# A nanobody against an excinuclease ATPase subunit

The target is an excinuclease ATPase subunit from Alteromonadales, possibly just one domain of it: MAVLIFMGVCAFPVSAKDDVRSYLVDDILKTEQAKQILGDEISFYFGTQKHPKIVKTLSFIKTNKKTNAFNKTDLKACQWVFLSAMKQLKQMAINKGGNAVVNIKSNYKNNLTSSNSEFRCGAGVFIAGVALTGDVVKLK

The starting binder is a nanobody (VHH), numbered sequentially rather than by an antibody scheme: DVQLQESGGGLVQAGGSLRLSCAASGSSVSSYMMGWWRQAPGKEREFVARINPAGDIKLADSVKGRFTISIDSAENTLALQMNRLKPEDTAVYYCFAWRGTMYWGQGTQVTVSS

The predicted pose of the binder on its target:
Amino acid sequence: MAVLIFMGVCAFPVSAKDDVRSYLVDDILKTEQAKQILGDEISFYFGTQKHPKIVKTLSFIKTNKKTNAFNKTDLKACQWVFLSAMKQLKQMAINKGGNAVVNIKSNYKNNLTSSNSEFRCGAGVFIAGVALTGDVVKLK
Amino acid sequence: DVQLQESGGGLVQAGGSLRLSCAASGSSVSSYMMGWWRQAPGKEREFVARINPAGDIKLADSVKGRFTISIDSAENTLALQMNRLKPEDTAVYYCFAWRGTMYWGQGTQVTVSS
Repeated sequence: MAVLIFMGVCAFPVSAKDDVRSYLVDDILKTEQAKQILGDEISFYFGTQKHPKIVKTLSFIKTNKKTNAFNKTDLKACQWVFLSAMKQLKQMAINKGGNAVVNIKSNYKNNLTSSNSEFRCGAGVFIAGVALTGDVVKLK
Repeated sequence: DVQLQESGGGLVQAGGSLRLSCAASGSSVSSYMMGWWRQAPGKEREFVARINPAGDIKLADSVKGRFTISIDSAENTLALQMNRLKPEDTAVYYCFAWRGTMYWGQGTQVTVSS
């Protein structure tokens, strides 16, 4: 068939190709809003960030969150949805009896990437999304 | 609610330019995510461009660098400036407005000849 099957492409080419970017975790995590939402019950360590000794490994966890892009720039949408994903990691860690999530990585559309300072976010026409993985542990 | 009417379509040679306009009535364009979709014969509707109330712009890969989307709040219109047109841009172009509900115009035909 000479015609490429564009008819099978999603009506929104929300293919993250154009809009999947890396954003700094500290630009949102150091805000007062993030501190109030996340509290200090669970410590978070991205990638290979140093952390205290692991006493017990409890669970591998994943999260996948989305937000609408109606009245947001890509940056604001991605920061908000990242914070939503972090809140879910917190709740899962508490439920598993941990005090930290370590080795946090981005897993947007199953593309696993590790960074000590950045997360990946796909900002499409109507929706932005963040997916994270991590290990729930007890730290010393 | 909002009603949308497109204009500015027509026949143009490859490499040429067209400017589409979408007149809105019933509500301000600045209150909606506004944009353009297009549909070529025998194909599904595909996204072209949109601008949201925060002023954030998205363009499909196939039109980046060639198309520009803009709003004129004074005229309550949305525009699509189309440059360096290709035969592949031939389609009916639909204006849309979104604020939880999707509103569509009736479309305007753009035909790009070799």

The site is mostly loops. Target F70 and F126 offer aromatic rings to the binder's CDR1 and CDR3. CDR2 follows the target's A69–D74 stretch and also reaches D19 and A123–V125, while the binder's framework meets target F12 and V125.

All structures and outcomes here are a model's predictions, plausible but unverified by experiment. Each mutant is made from the best design so far, the incumbent, and compared with it.

## CDR1 and the loops around target F70

What does M33R do in CDR1? Predicted affinity is far lower. Binder M33 lies against target F70 and F126, and with arginine the model cannot place the nanobody reliably. A charge probably suits this oily spot poorly.

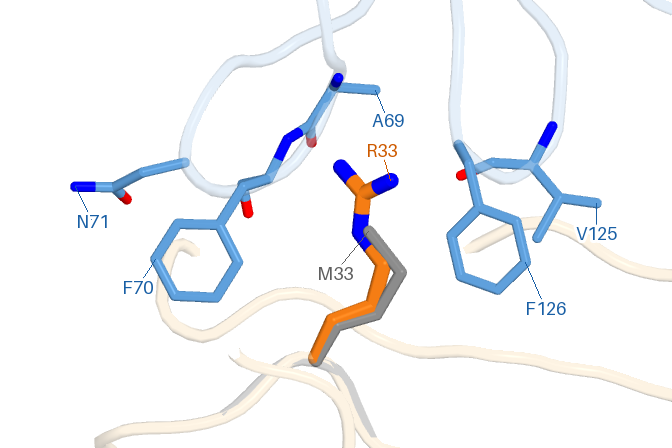
M33R laid onto the earlier pose near target F70 and F126, with the old side chain gray, the new one orange and target residues blue. Each close-up shows one of several predicted models, with close polar atoms joined by dashes; the text goes by what most predictions agree on, which may be fewer bonds.

How does S31N/Y32M/N52S/L59Y fare, spanning CDR1 and CDR2? It underperforms badly in silico, and no dependable pose emerges. Binder S31 and Y32 only graze target F70, and L59 has no lasting partner, but N52 hydrogen-bonds to the backbone of target A69, F70 and K72. The shorter serine is a natural suspect, though four simultaneous edits leave the cause open.

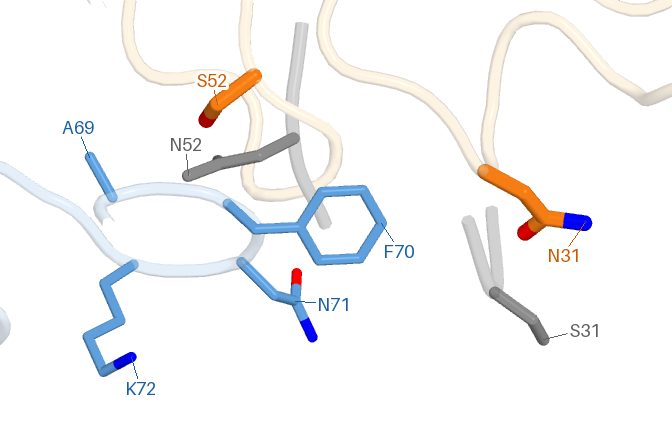
N52S and S31N beside target A69, F70, N71 and K72.

What about L59H alone, in CDR2? Predicted affinity is about the same. Neither side chain keeps hold of the target. The pose shifts and binder W37 loses target F12, at no evident cost.

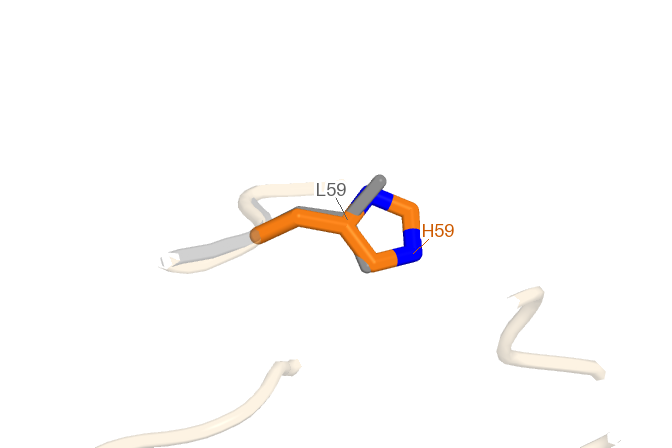
L59H, with the old binder laid onto the new pose and no target residue close enough to draw.

Does R99V in CDR3 make a difference? The mutant is level with the incumbent in silico. Valine rests against target F70 as arginine does, suggesting that this contact needs no charge. Binder W37 again lets go of target F12.

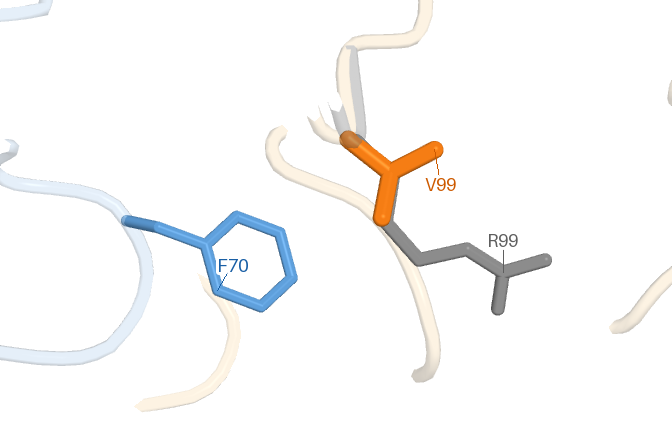
R99V next to target F70, with the old binder laid onto the new pose.

And L59R, which puts a charge into CDR2? Predicted affinity hardly moves. Arginine, like leucine, finds no steady partner on the target, so the starting design remains the incumbent.

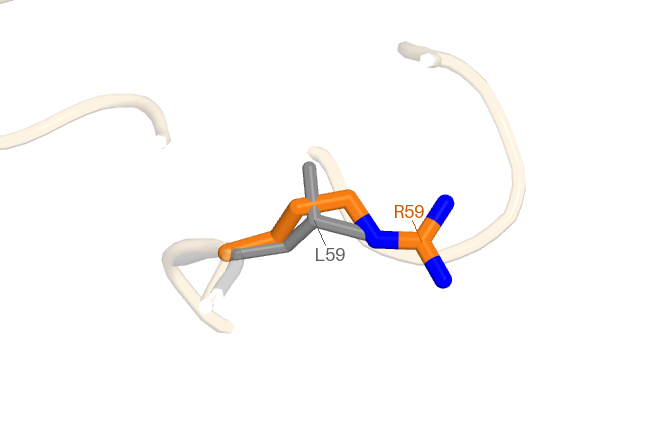
L59R, with the old binder laid onto the new pose and no target residue within drawing range.

## CDR2 along the target's loops

What happens with A54I? Predicted affinity is higher, and this mutant becomes the incumbent. Binder A54 touches target N71 and K72 and hydrogen-bonds to N71 through its backbone. Isoleucine keeps both neighbours, although that bond disappears, as does the salt bridge from binder K58 to target D19. Its larger nonpolar surface probably fits more snugly against the loop, including the hydrocarbon stem of K72.

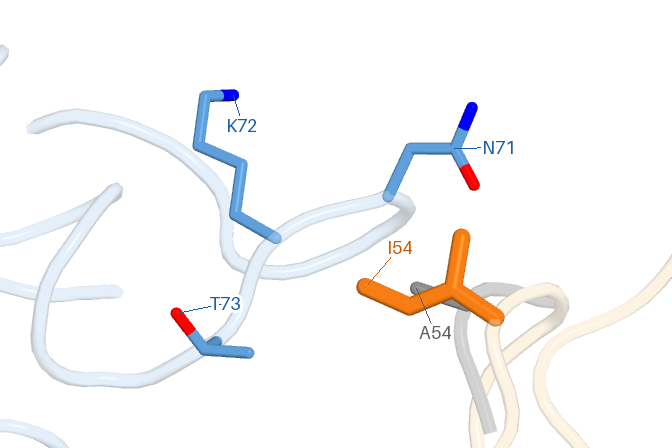
A54I beside target N71, K72 and T73, with the old binder laid onto the new pose.

How does R50F compare? It underperforms by a wide margin in silico. Binder R50 donates a hydrogen bond to the backbone of target V125, which a phenyl ring cannot do. The mutant has no trustworthy pose, hinting that this bond helps anchor the nanobody.

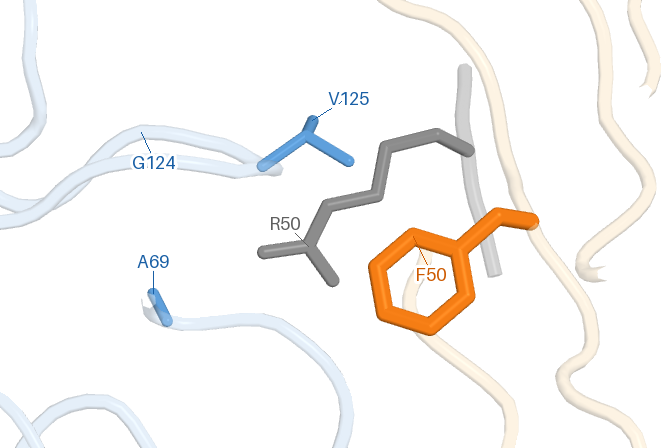
R50F near target A69, G124 and V125.

What comes of D56S? Predicted affinity is essentially unchanged. Binder D56 sits close to target D74, one negative charge beside another. Serine removes that pairing but only brushes target K72 and T73. Elsewhere, binder R45 reaches target C10 and binder K58 regains target D19, without net benefit.

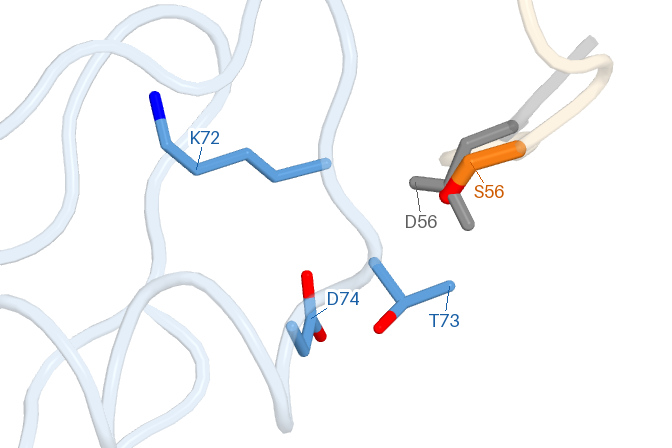
D56S beside target K72, T73 and D74.

And D56Y, at the same position? This mutant outperforms the incumbent in silico and replaces it, now carrying A54I/D56Y. Tyrosine also removes the like charge, and lays its ring against target T73 and D74. Since serine brings no gain, the added contact surface is the likelier explanation.

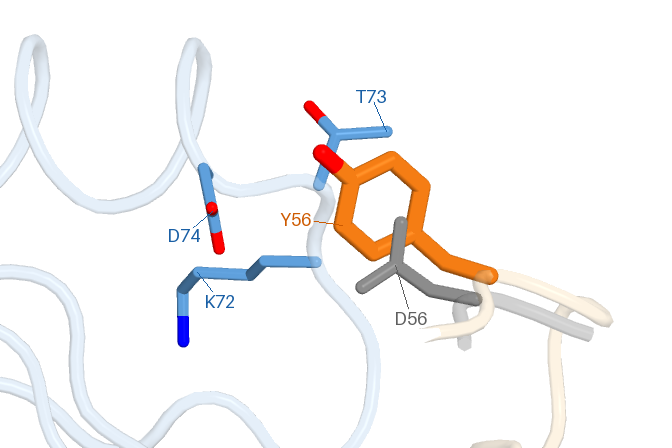
D56Y beside target K72, T73 and D74.

## The aromatic patch and the neighbouring CDR2 contacts

What does M33L do in CDR1? Predicted affinity stays about level. Leucine keeps methionine's contacts with target F70 and F126 but gives up A69, while binder F47 picks up target A16. Set beside M33R, this suggests that nonpolar character matters more here than exact shape.

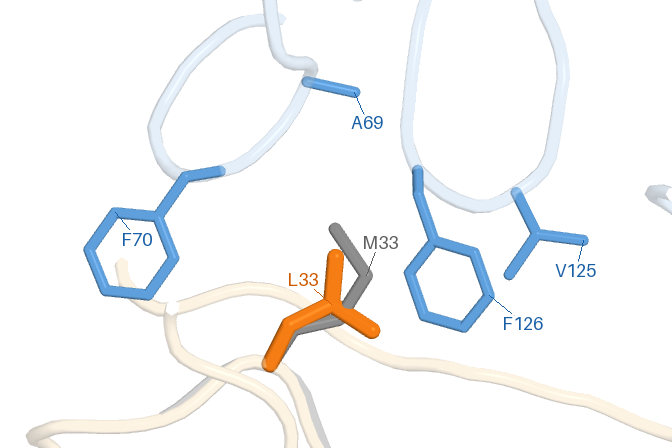
M33L among target A69, F70, V125 and F126, with the old binder laid onto the new pose.

How does N52T/P53V/Y56D/K58R, all within CDR2, turn out? Predicted affinity is much lower. Binder T52 merely skims the three target residues whose backbone N52 binds, and D56 restores the like charge near target D74. Binder R58 keeps lysine's bonds to target D74 and A123 and touches V125, but lacks the D19 salt bridge. Binder V53 adds target N71 to proline's contact with F70. The lost polar bonds and missing tyrosine could all contribute; no edit is isolated.

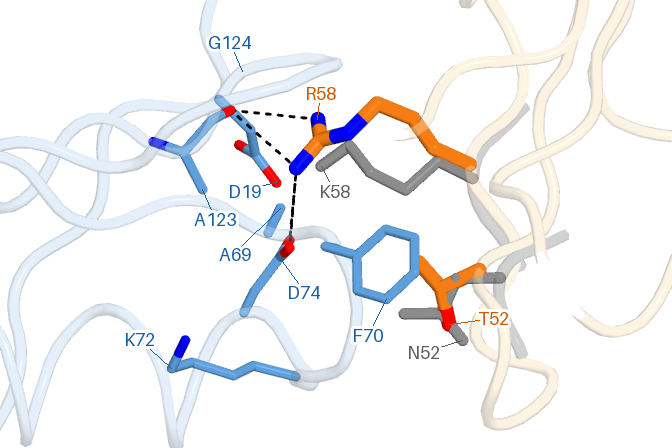
K58R and N52T with target D19, A69, F70, K72, D74, A123 and G124.

Does M102L in CDR3 change anything? In silico it roughly ties with the incumbent. Leucine stays against target F126 and also reaches F12, but the extra hydrophobic contact does not register as a gain.

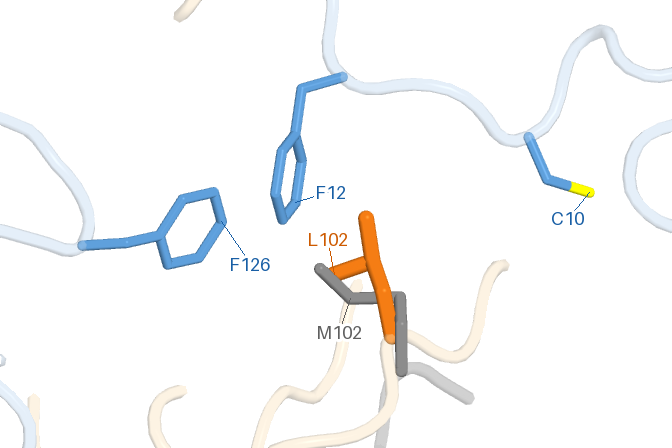
M102L near target C10, F12 and F126.

What about I54W in CDR2? Predicted affinity is sharply lower. Tryptophan keeps isoleucine's contact with target N71 but loses K72, and binder Y56 comes away from target D74. Binder W37 gains target V14, to little avail. Isoleucine beats both alanine and tryptophan in the model, so this spot seems to want moderate bulk.

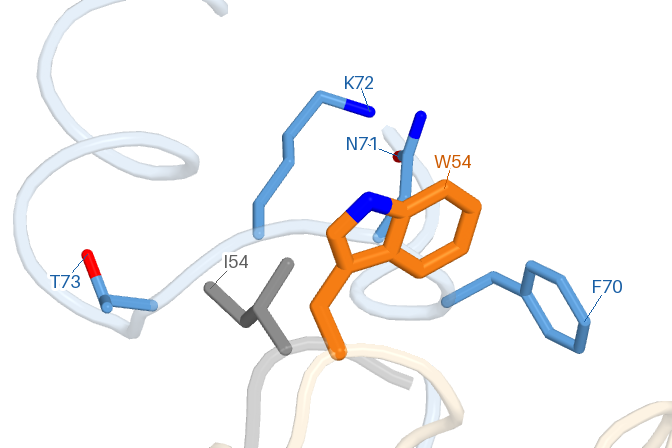
I54W beside target F70, N71, K72 and T73.

How does R99A compare in CDR3? There is no real change in predicted affinity. Even alanine touches target F70, and binder F47 gains target A16. Three very different side chains thus serve about equally at binder position 99.

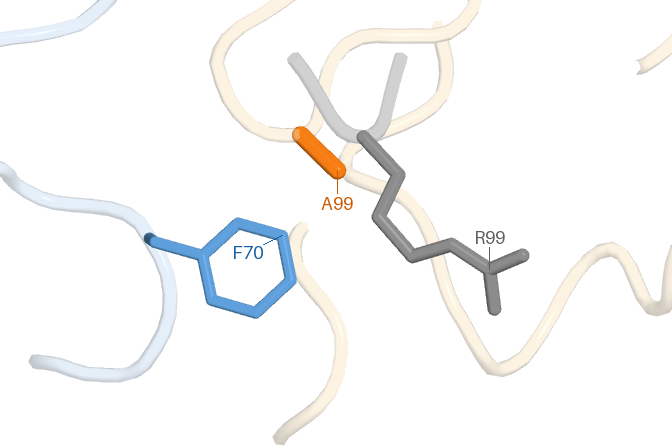
R99A next to target F70.

## CDR2 and CDR3 across the site

What follows from Y32W/I54Q/Y56N/M102I, spread over all three CDRs? The mutant underperforms heavily in silico. Binder W32 still only grazes target F70, and I102 still meets target F126. However, binder Q54 loses target K72 and binder N56 loses target D74, the same contacts that vanish with I54W. That may be the cause, though the edits cannot be separated. New framework contacts with target F12 and V14 do not compensate.

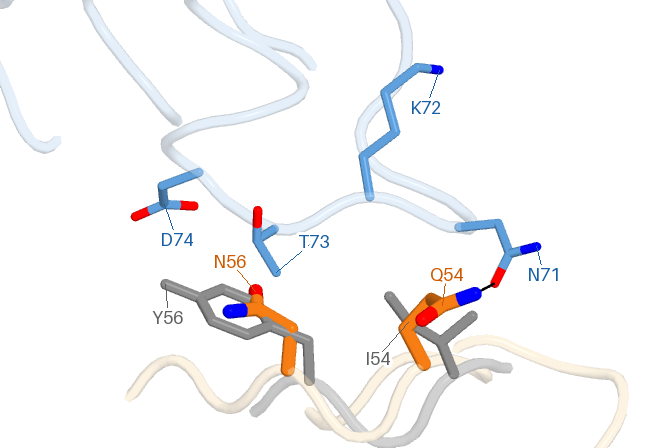
Y56N and I54Q beside target N71, K72, T73 and D74.

What of S31Y/R50V/I54Y/F96K, also across the CDRs? Predicted affinity is far lower, and the model settles on no convincing pose. Besides enlarging peripheral binder S31, the edits remove the donor to target V125, put a ring beside target N71 and K72, and bring a charge to the position facing target F126. Each of the last three resembles an earlier setback, but none can be singled out.

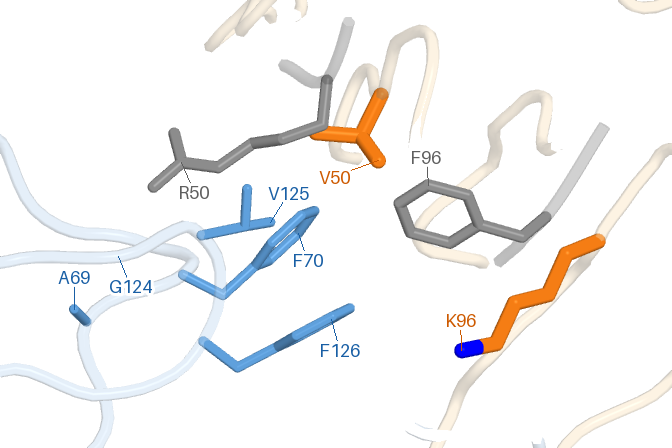
R50V and F96K with target A69, F70, G124, V125 and F126.

And P53V/F96T/W98F/Y103S, in CDR2 and CDR3? Predicted affinity is higher, and all four edits pass into the new incumbent. Unlike proline, binder V53 has a backbone NH; it hydrogen-bonds with the backbone of target F70 and touches both F70 and N71. Binder T96 gives up target F126, while binder F98 keeps F126 and trades F70 for V9. Binder position 103 has no steady contact either way.

The framework adjusts too: binder W37 leaves target P13 for V14 and F126, and binder E44 takes up P13. The new backbone bond is an appealing explanation, but P53V also appears in an earlier mutant that underperforms, so the credit belongs to the set.

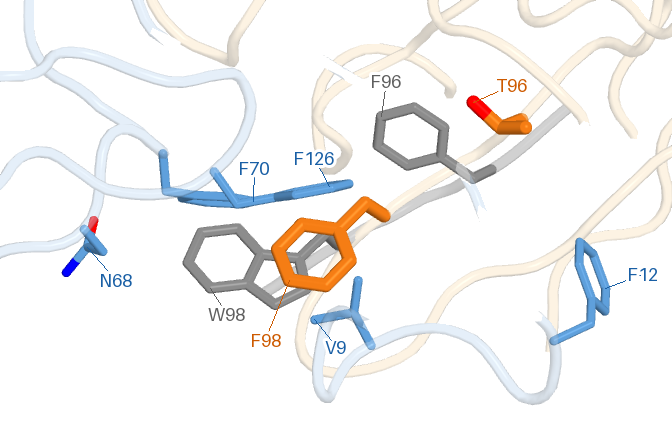
W98F and F96T among target V9, F12, N68, F70 and F126.

What does V53M do in CDR2? It underperforms in silico, and the incumbent stands. Methionine keeps the backbone bond and contact with target F70 but loses N71. Farther away, binder D61 loses its salt bridge to target K17, although binder K64 also moves away from the like charge of target R21. Compact, branched valine seems to fit this loop better.

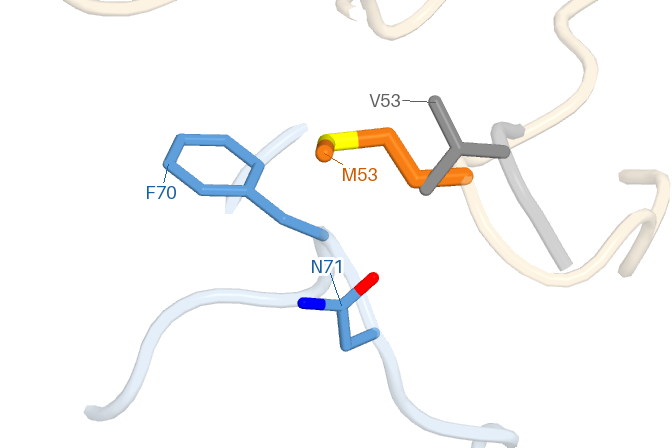
V53M beside target F70 and N71.

## What this target wants

The best design carries P53V/A54I/D56Y/F96T/W98F/Y103S. Its modelled interface is confident and its predicted affinity is far higher than the starting design's: DVQLQESGGGLVQAGGSLRLSCAASGSSVSSYMMGWWRQAPGKEREFVARINVIGYIKLADSVKGRFTISIDSAENTLALQMNRLKPEDTAVYYCTAFRGTMSWGQGTQVTVSS

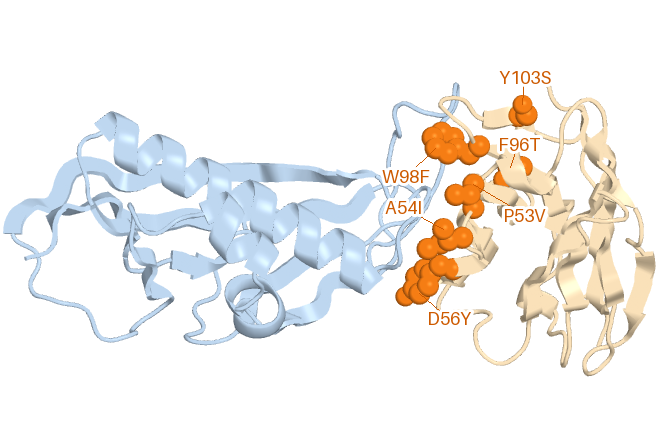
The whole final complex, with the target pale blue, the binder pale orange and side chains that differ from the start as orange spheres.

The predictions favor a CDR2 that combines polar anchors with close-fitting side chains. Keep binder R50 bonded to the backbone of target V125, N52 to the backbone of target A69 and K72, and K58 paired with target D19 and D74. Of these, only R50 is tested alone. Between them, the model prefers binder V53 against target F70 and N71, I54 against N71 and K72, and Y56 across T73 and D74.

Around target F70 and F126, the predictions favor nonpolar partners: methionine or leucine at binder positions 33 and 102, with F98 in the best design. Binder W37, R45, F47 and W104 cover the target's F12–A16 loop, though no edit tests them. Binder positions 59 and 99 appear tolerant.

The predictions argue against arginine at binder position 33, phenylalanine at 50, methionine at 53 and tryptophan at 54. At 56, simply removing the acid is not enough; the computed gain comes with a ring that lies against the target.